# Reading an antibody interface on a nitrite reductase

Our target comes from a Planctomycetota nitrite reductase [NAD(P)H]: MKDDDELCICFHVSRRKVVQYIRVEKPSRVSQLSQCFGAGTGCGWCRPYLKQLMQQERPESLELPNAEAYASRRIEYRQQHP

Our starting binder is an antibody Fv: VH: QVQLQESGPGLVKPSETLSLTCTVSGFSISLALWHWVRQAPGKGLEWLGVISYKGTTEYNTPFTSRLTISVDTSKNQFSLKLSSVTAADTAVYYCARQSRSAFDHWGQGTLVTVSS VL: EIVLTQSPDFQSVTPKEKVTITCRASQSVEDLLHWYQQKPDQSPKLLIKHADELLSGIPSRFSGSGSGTDFTLTINSLEAEDAATYYCQQEIRLPQTFGQGTKLEIK

Modelled complex:
Amino acid sequence: MKDDDELCICFHVSRRKVVQYIRVEKPSRVSQLSQCFGAGTGCGWCRPYLKQLMQQERPESLELPNAEAYASRRIEYRQQHP
Amino acid sequence: QVQLQESGPGLVKPSETLSLTCTVSGFSISLALWHWVRQAPGKGLEWLGVISYKGTTEYNTPFTSRLTISVDTSKNQFSLKLSSVTAADTAVYYCARQSRSAFDHWGQGTLVTVSS
Amino acid sequence: EIVLTQSPDFQSVTPKEKVTITCRASQSVEDLLHWYQQKPDQSPKLLIKHADELLSGIPSRFSGSGSGTDFTLTINSLEAEDAATYYCQQEIRLPQTFGQGTKLEIK
């Protein structure tokens, strides 16, 4: 996943915005990422990845799926979590 | 200071379309998510849907066939259209901002009555 | 859909008493649970976000607690202006939902 790819697809929140929010605001809880343009408050797909980012000392270095794989797996997720 | 103001007709006939506009001042509509919430007289709050400045929408399940939410970034406005209304759609309609979590700013609300 | 059930629906309270309102979710909302106050003929006002974060300008007599499925709004010493209807709201997943409301009146 590149920096400008959408991590929260529902609300168009890029990886860059989330990583920068974590580095600057230093949230203590995953739920506080909702203050970054509503990240993690949509369909639920991105929440496991938000949790992974919060666990990293260097969140910019976390390996995430590329945008195409990420979006297609989200479609499967939404079918299983209506 | 951020202000949201609902506008539109207060009386709508059954089977017609309810149409409302929320005008946002003191804040760029491109920097937040925008919601519609309604409240029938004497009842609780009901979430209707959300729109991003890019026009991406999500609607509450009962409304998916009747509800359209749209945004006009050049006017700093977003709008609601609810088709095929009945008396059950009589409510106060609120627009609300989701920017730094939760609905931190609300419009004053506008009563829409569905009546012949 | 996540159903939020508040208790009680209605309570008549004496000033300076401690008031407790509960919100129970049908499934975990973690701590993405918010509280609103609505006075008659007014729009809702955000009091508490993320279960326990009091908004700036809200009196310190208000507090929130809980996570997962069970949440509490507390007013430690009720004031007359606190007569209102209180709603919980979850933000973890669309469709967003509100509790049915708890109306507080002053005796």

Binder residues carry H: for the heavy chain or L: for the light, and target residues have no prefix. Numbering runs sequentially along each chain. The structures are computed, so take every effect on binding as a prediction rather than a measurement.

Now, the site. Target loops present F11, H12 and the stretch from G40 to G44, while a helix offers polar S31, Q32, S34 and Q35. The site also holds positive charges, R29, R47, K51 and R78, which meet acidic binder residues. Each round alters the best design so far, our template, and is judged against it.

## Round 1: L:H50->Q, L:E91->M, L:L94->F

Together, L:H50->Q, L:E91->M and L:L94->F are predicted to boost binding greatly. In CDR-L3, phenylalanine keeps leucine's backbone hydrogen bond with G42 and spreads onto C10, F11 and C43. Methionine only grazes T41, where glutamate rested. In CDR-L2, glutamine gives up histidine's contacts with Q32, S34 and Q35, but holds S31 and adds a backbone hydrogen bond with R29.

Covering more nonpolar surface plausibly helps, though we cannot credit any single change. This becomes our template.

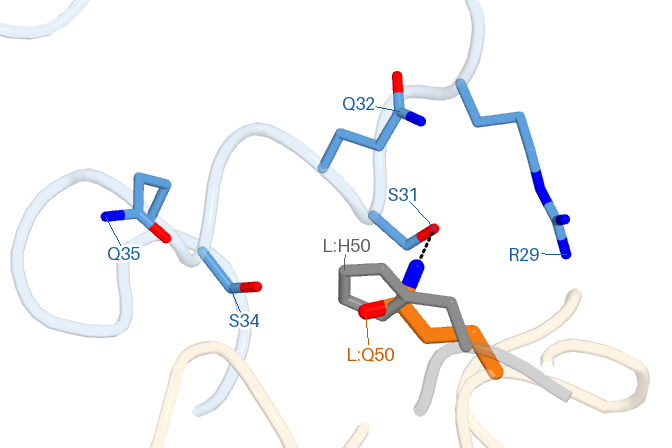
L:H50->Q near R29, S31 and Q35, with the old side chain gray, the new one orange and target residues blue. Only one of the repeated predictions is pictured each time, with dashes for its possible hydrogen bonds; the discussion ignores those that don't recur across predictions.

## Round 2: H:R100->L, L:I92->S, L:R93->V

Next come H:R100->L, L:I92->S and L:R93->V, which are predicted to diminish binding sharply. In CDR-H3, leucine still touches Q35 but lacks arginine's hydrogen bond. Serine replaces isoleucine's packing against R47 with hydrogen bonding, and valine loses arginine's close fit against C43 and H81. Perhaps the new polar contacts cannot repay the lost CDR-L3 packing. We keep the template.

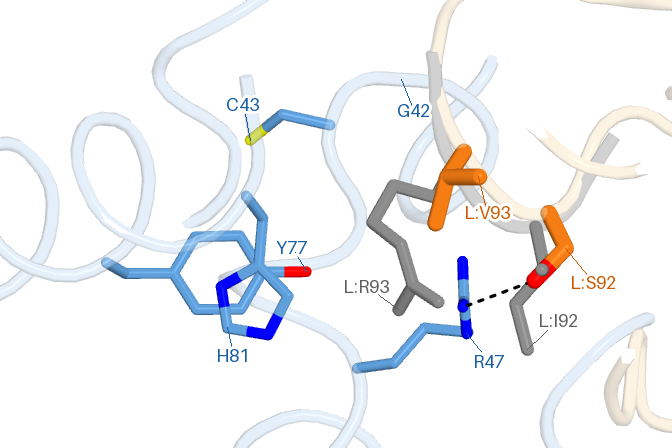
L:I92->S and L:R93->V beside C43, R47, Y77 and H81.

## Round 3: H:L33->Y

On its own, H:L33->Y is predicted to diminish binding greatly. This CDR-H1 leucine rests against F11. Tyrosine reaches both F11 and F37 and hydrogen-bonds to their backbones, while H:Y53 loses F37 and L:Q50 loses its bond with R29. The larger ring may be unsettling the wider fit, despite its attractive local contacts. Leucine stays.

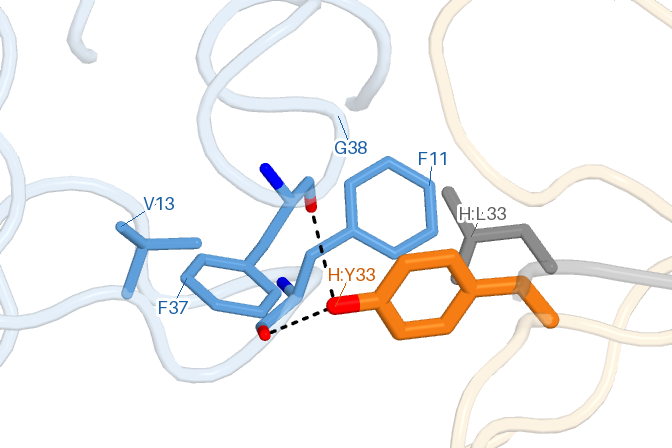
H:L33->Y with F11, V13, F37 and G38.

## Round 4: H:V50->D, L:D52->M, L:F94->Y

Combining H:V50->D, L:D52->M and L:F94->Y is predicted to diminish binding severely. The complex cannot be modelled reliably, so we reason from the template. There, H:V50 brushes F11, L:D52 forms a salt bridge with R29, and L:F94 lies against F11 and its neighbours. Added polarity near F11 could hurt, as could removing the charge facing R29. None is kept.

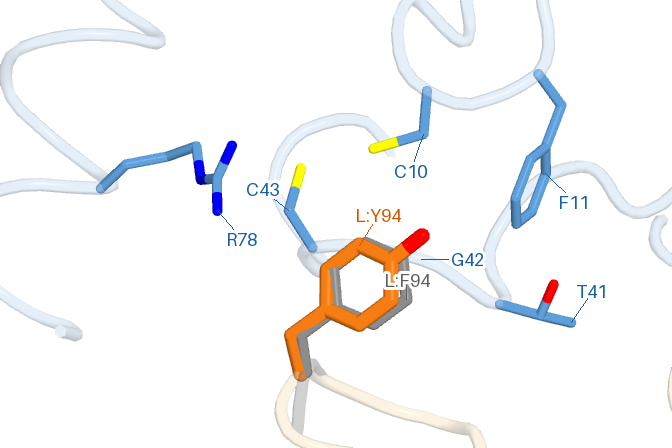
L:F94->Y with C10, F11, G42 and C43.

## Round 5: H:L33->F, H:E58->F

The pair H:L33->F and H:E58->F is predicted to diminish binding by a wide margin. In the template, leucine meets F11 and the CDR-H2 glutamate pairs with R78; the variant has no trustworthy placement. Phenylalanine cannot make that salt bridge, and trouble with a ring at H:33 would agree with round 3. The template stands.

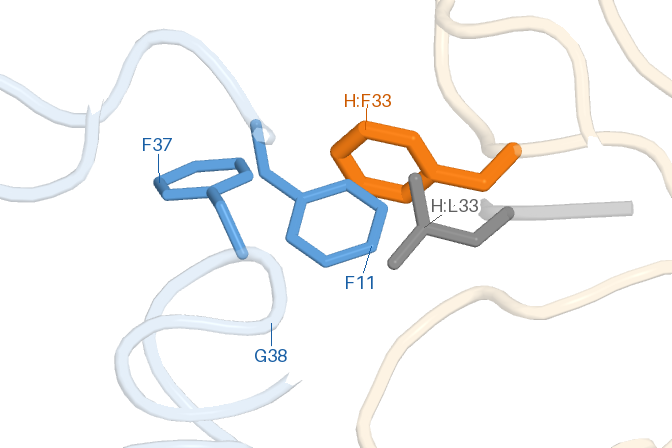
H:L33->F alongside F11, F37 and G38.

## Round 6: L:L32->I

Here we make L:L32->I, and it is predicted to diminish binding strongly. The CDR-L1 leucine touches S31 and T41, whereas isoleucine retains only S31. Elsewhere, H:Y53 leaves F37 and L:R93 leaves C43. Branching closer to the backbone may shift the fit, although the contacts hardly explain so large an effect. We retain leucine.

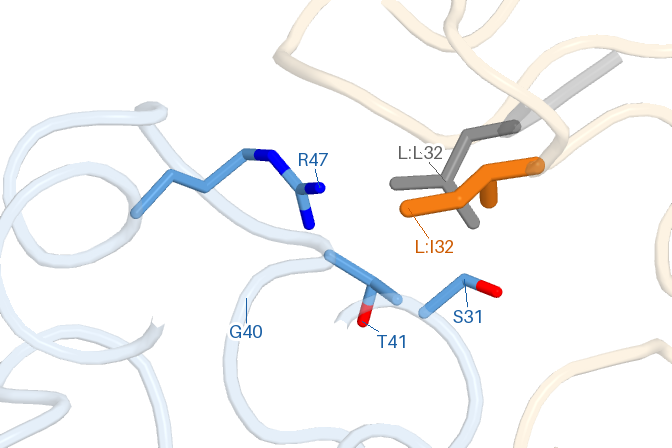
L:L32->I among S31, G40, T41 and R47.

## Round 7: L:E53->A, L:I92->V, L:R93->S

As a group, L:E53->A, L:I92->V and L:R93->S are predicted to diminish binding. Alanine forfeits the CDR-L2 glutamate's salt bridge with R29. Valine preserves the contact with R47, but serine merely skims G42 to G44, where arginine leaned on C43 and H81. Either loss could be responsible, and we set the variant aside.

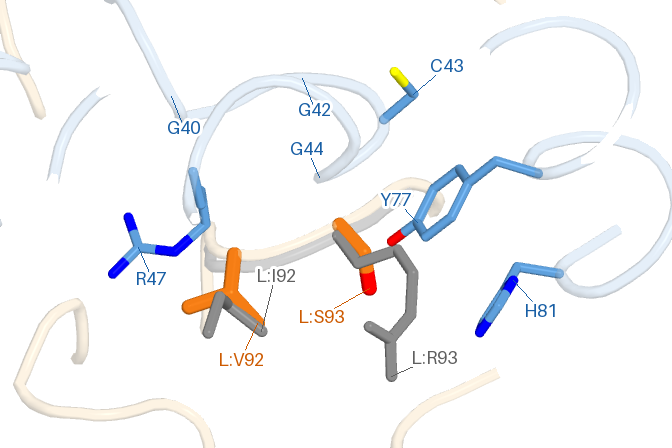
L:I92->V and L:R93->S near G42, C43, R47 and H81.

## Round 8: H:R100->T

The single change H:R100->T is predicted to boost binding. Arginine both touches and hydrogen-bonds to Q35; threonine just touches it, so contacts alone do not explain the gain. Possibly a long, positive side chain is costly to hold still beside an already positive site. Threonine enters the template.

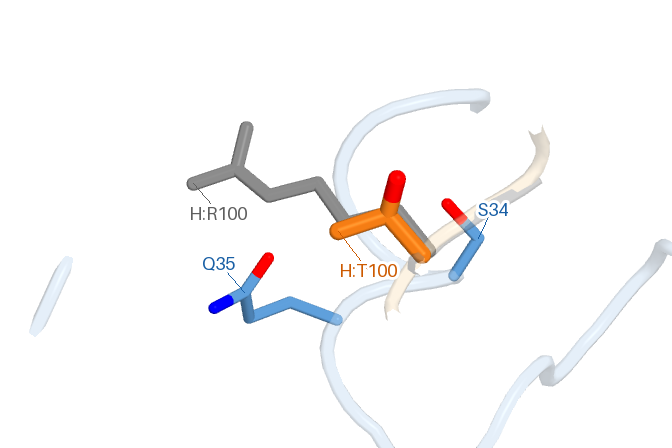
H:R100->T next to S34 and Q35.

## Round 9: L:F94->K

With L:F94->K, we have a change predicted to diminish binding drastically. Phenylalanine covers C10, F11, G42 and C43, while the lysine variant yields no dependable bound structure. A flexible, charged chain is probably a poor substitute for a ring on this largely nonpolar patch. Phenylalanine remains.

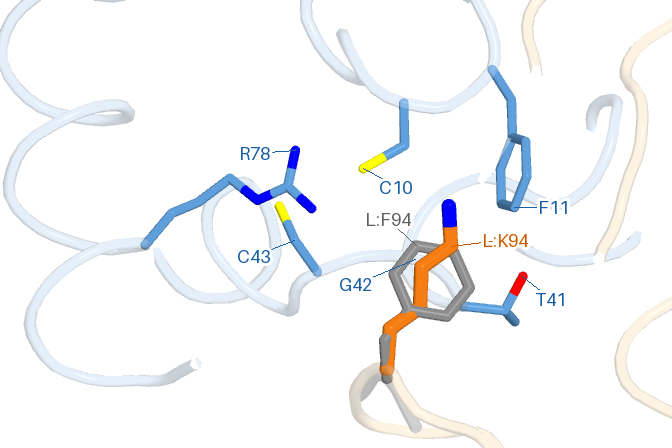
L:F94->K with C10, F11, C43 and R78.

## Round 10: H:K54->Q, H:E58->I, L:Q50->F

Now take H:K54->Q, H:E58->I and L:Q50->F, a set predicted to diminish binding greatly. In the template, H:K54 touches H12, H:E58 pairs with R78, and L:Q50 hydrogen-bonds to R29 and S31. The new arrangement is too uncertain to read. Nonpolar replacements may leave R78 and S31 short of partners, but we cannot separate the effects. We discard all three.

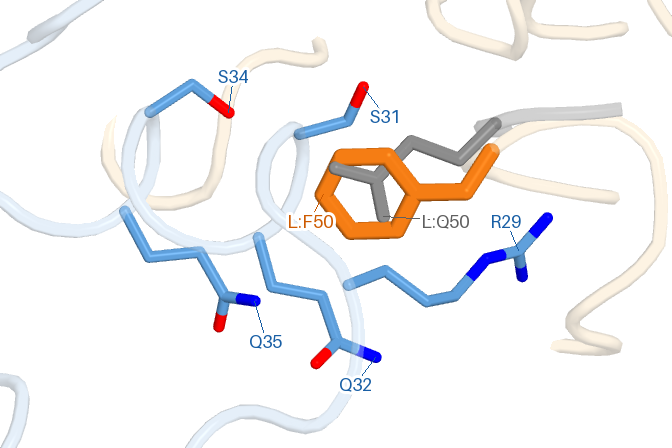
L:Q50->F with R29, S31, Q32 and Q35.

## Round 11: L:E30->L, L:E53->Y

Making L:E30->L with L:E53->Y is predicted to diminish binding steeply. L:E30 forms salt bridges with R47 and K51, and L:E53 with R29. Leucine scarcely reaches R47, and tyrosine finds no lasting partner. L:I92 gains a backbone hydrogen bond with R47, apparently too little to replace the charge pairing. Both glutamates stay.

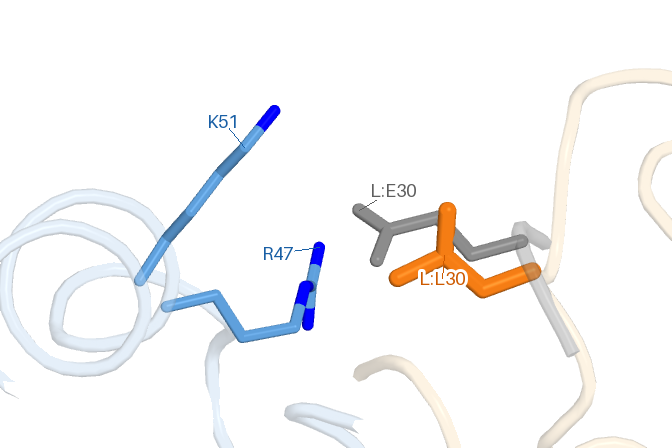
L:E30->L facing R47 and K51.

## Round 12: H:T100->G, L:L32->D, L:Q50->H

The changes H:T100->G, L:L32->D and L:Q50->H are jointly predicted to diminish binding. Glycine loosens the contact with Q35. Aspartate exchanges leucine's packing against S31 and T41 for a salt bridge with R47, and histidine touches S31 without glutamine's hydrogen bonds. The losses around S31 may outweigh the new charge pair. Our template is unchanged.

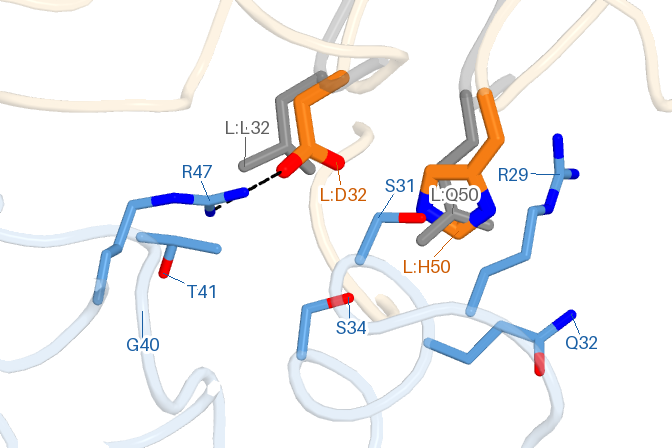
L:Q50->H and L:L32->D around R29, S31, T41 and R47.

## Round 13: H:Y53->G, H:T100->G

Pairing H:Y53->G with H:T100->G is predicted to boost binding. The CDR-H2 tyrosine touches F37 and hydrogen-bonds to the H12 backbone; glycine makes no persistent contact. At H:100, packing against Q35 fades to a light touch. H:K54 also loses H12, and L:L32 loses T41.

These lost contacts cannot account for the improvement. Glycine might let the loops settle with less strain, but that is conjecture. We carry both changes forward.

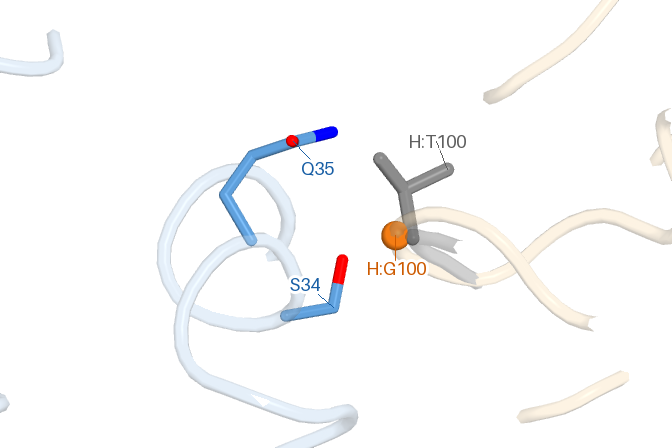
H:T100->G beside S34 and Q35.

## Round 14: H:L31->Y, H:V50->K

We turn to H:L31->Y and H:V50->K, together predicted to diminish binding. Tyrosine, like leucine before it, only brushes F37. Lysine lies more fully against F11 than valine does, but may pay for bringing a charge partly out of water. Neither is adopted.

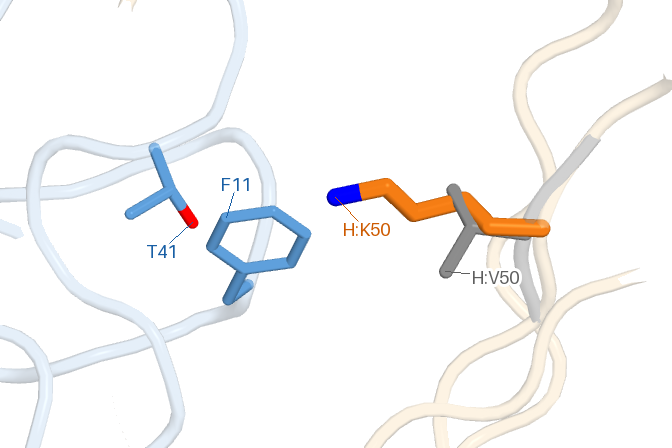
H:V50->K near F11 and T41.

## Round 15: H:Q98->L

By itself, H:Q98->L is predicted to diminish binding greatly. The CDR-H3 glutamine hydrogen-bonds to T41, which leucine hardly reaches. H:V50 gains contact with F11, while L:F94 loses C43. Since the two side chains are similar in size, the missing polar group is the likely cause. We keep glutamine.

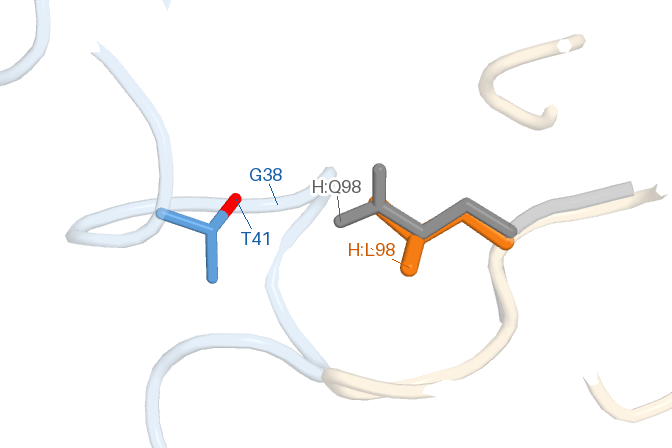
H:Q98->L with G38 and T41.

## The resulting design

The best of the series is the round 13 variant: VH: QVQLQESGPGLVKPSETLSLTCTVSGFSISLALWHWVRQAPGKGLEWLGVISGKGTTEYNTPFTSRLTISVDTSKNQFSLKLSSVTAADTAVYYCARQSGSAFDHWGQGTLVTVSS VL: EIVLTQSPDFQSVTPKEKVTITCRASQSVEDLLHWYQQKPDQSPKLLIKQADELLSGIPSRFSGSGSGTDFTLTINSLEAEDAATYYCQQMIRFPQTFGQGTKLEIK

It differs from the start by H:Y53->G, H:R100->G, L:H50->Q, L:E91->M and L:L94->F. Its interface is modelled with confidence, and its predicted binding is far better than the start's.

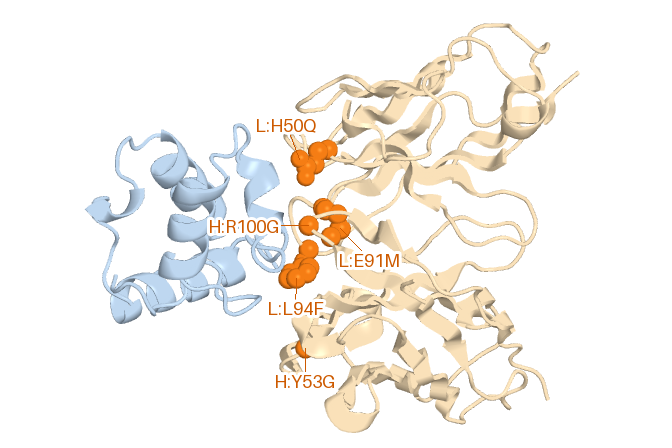
The whole final complex, with the target pale blue, the binder pale orange and side chains that differ from the start as orange spheres.

## What this target wants

The predictions favor nonpolar cover around F11, with phenylalanine at L:94 and leucine at H:33. They favor leucine at L:32 against S31, and glutamine at H:98 for hydrogen bonding to T41. Single changes support each of these choices.

Grouped changes suggest the rest: glutamine at L:50 for S31, isoleucine at L:92 against R47 with arginine beside it at L:93, and acids facing the positive charges. That means L:E30 for R47 and K51, L:D52 and L:E53 for R29, and H:E58 for R78. Small residues do well at H:53 and H:100.

The predictions argue against rings at H:33, isoleucine at L:32, leucine at H:98, lysine at L:94 and, less certainly, charge at H:50. On this surface, they favor a well-matched side chain over one that simply touches more.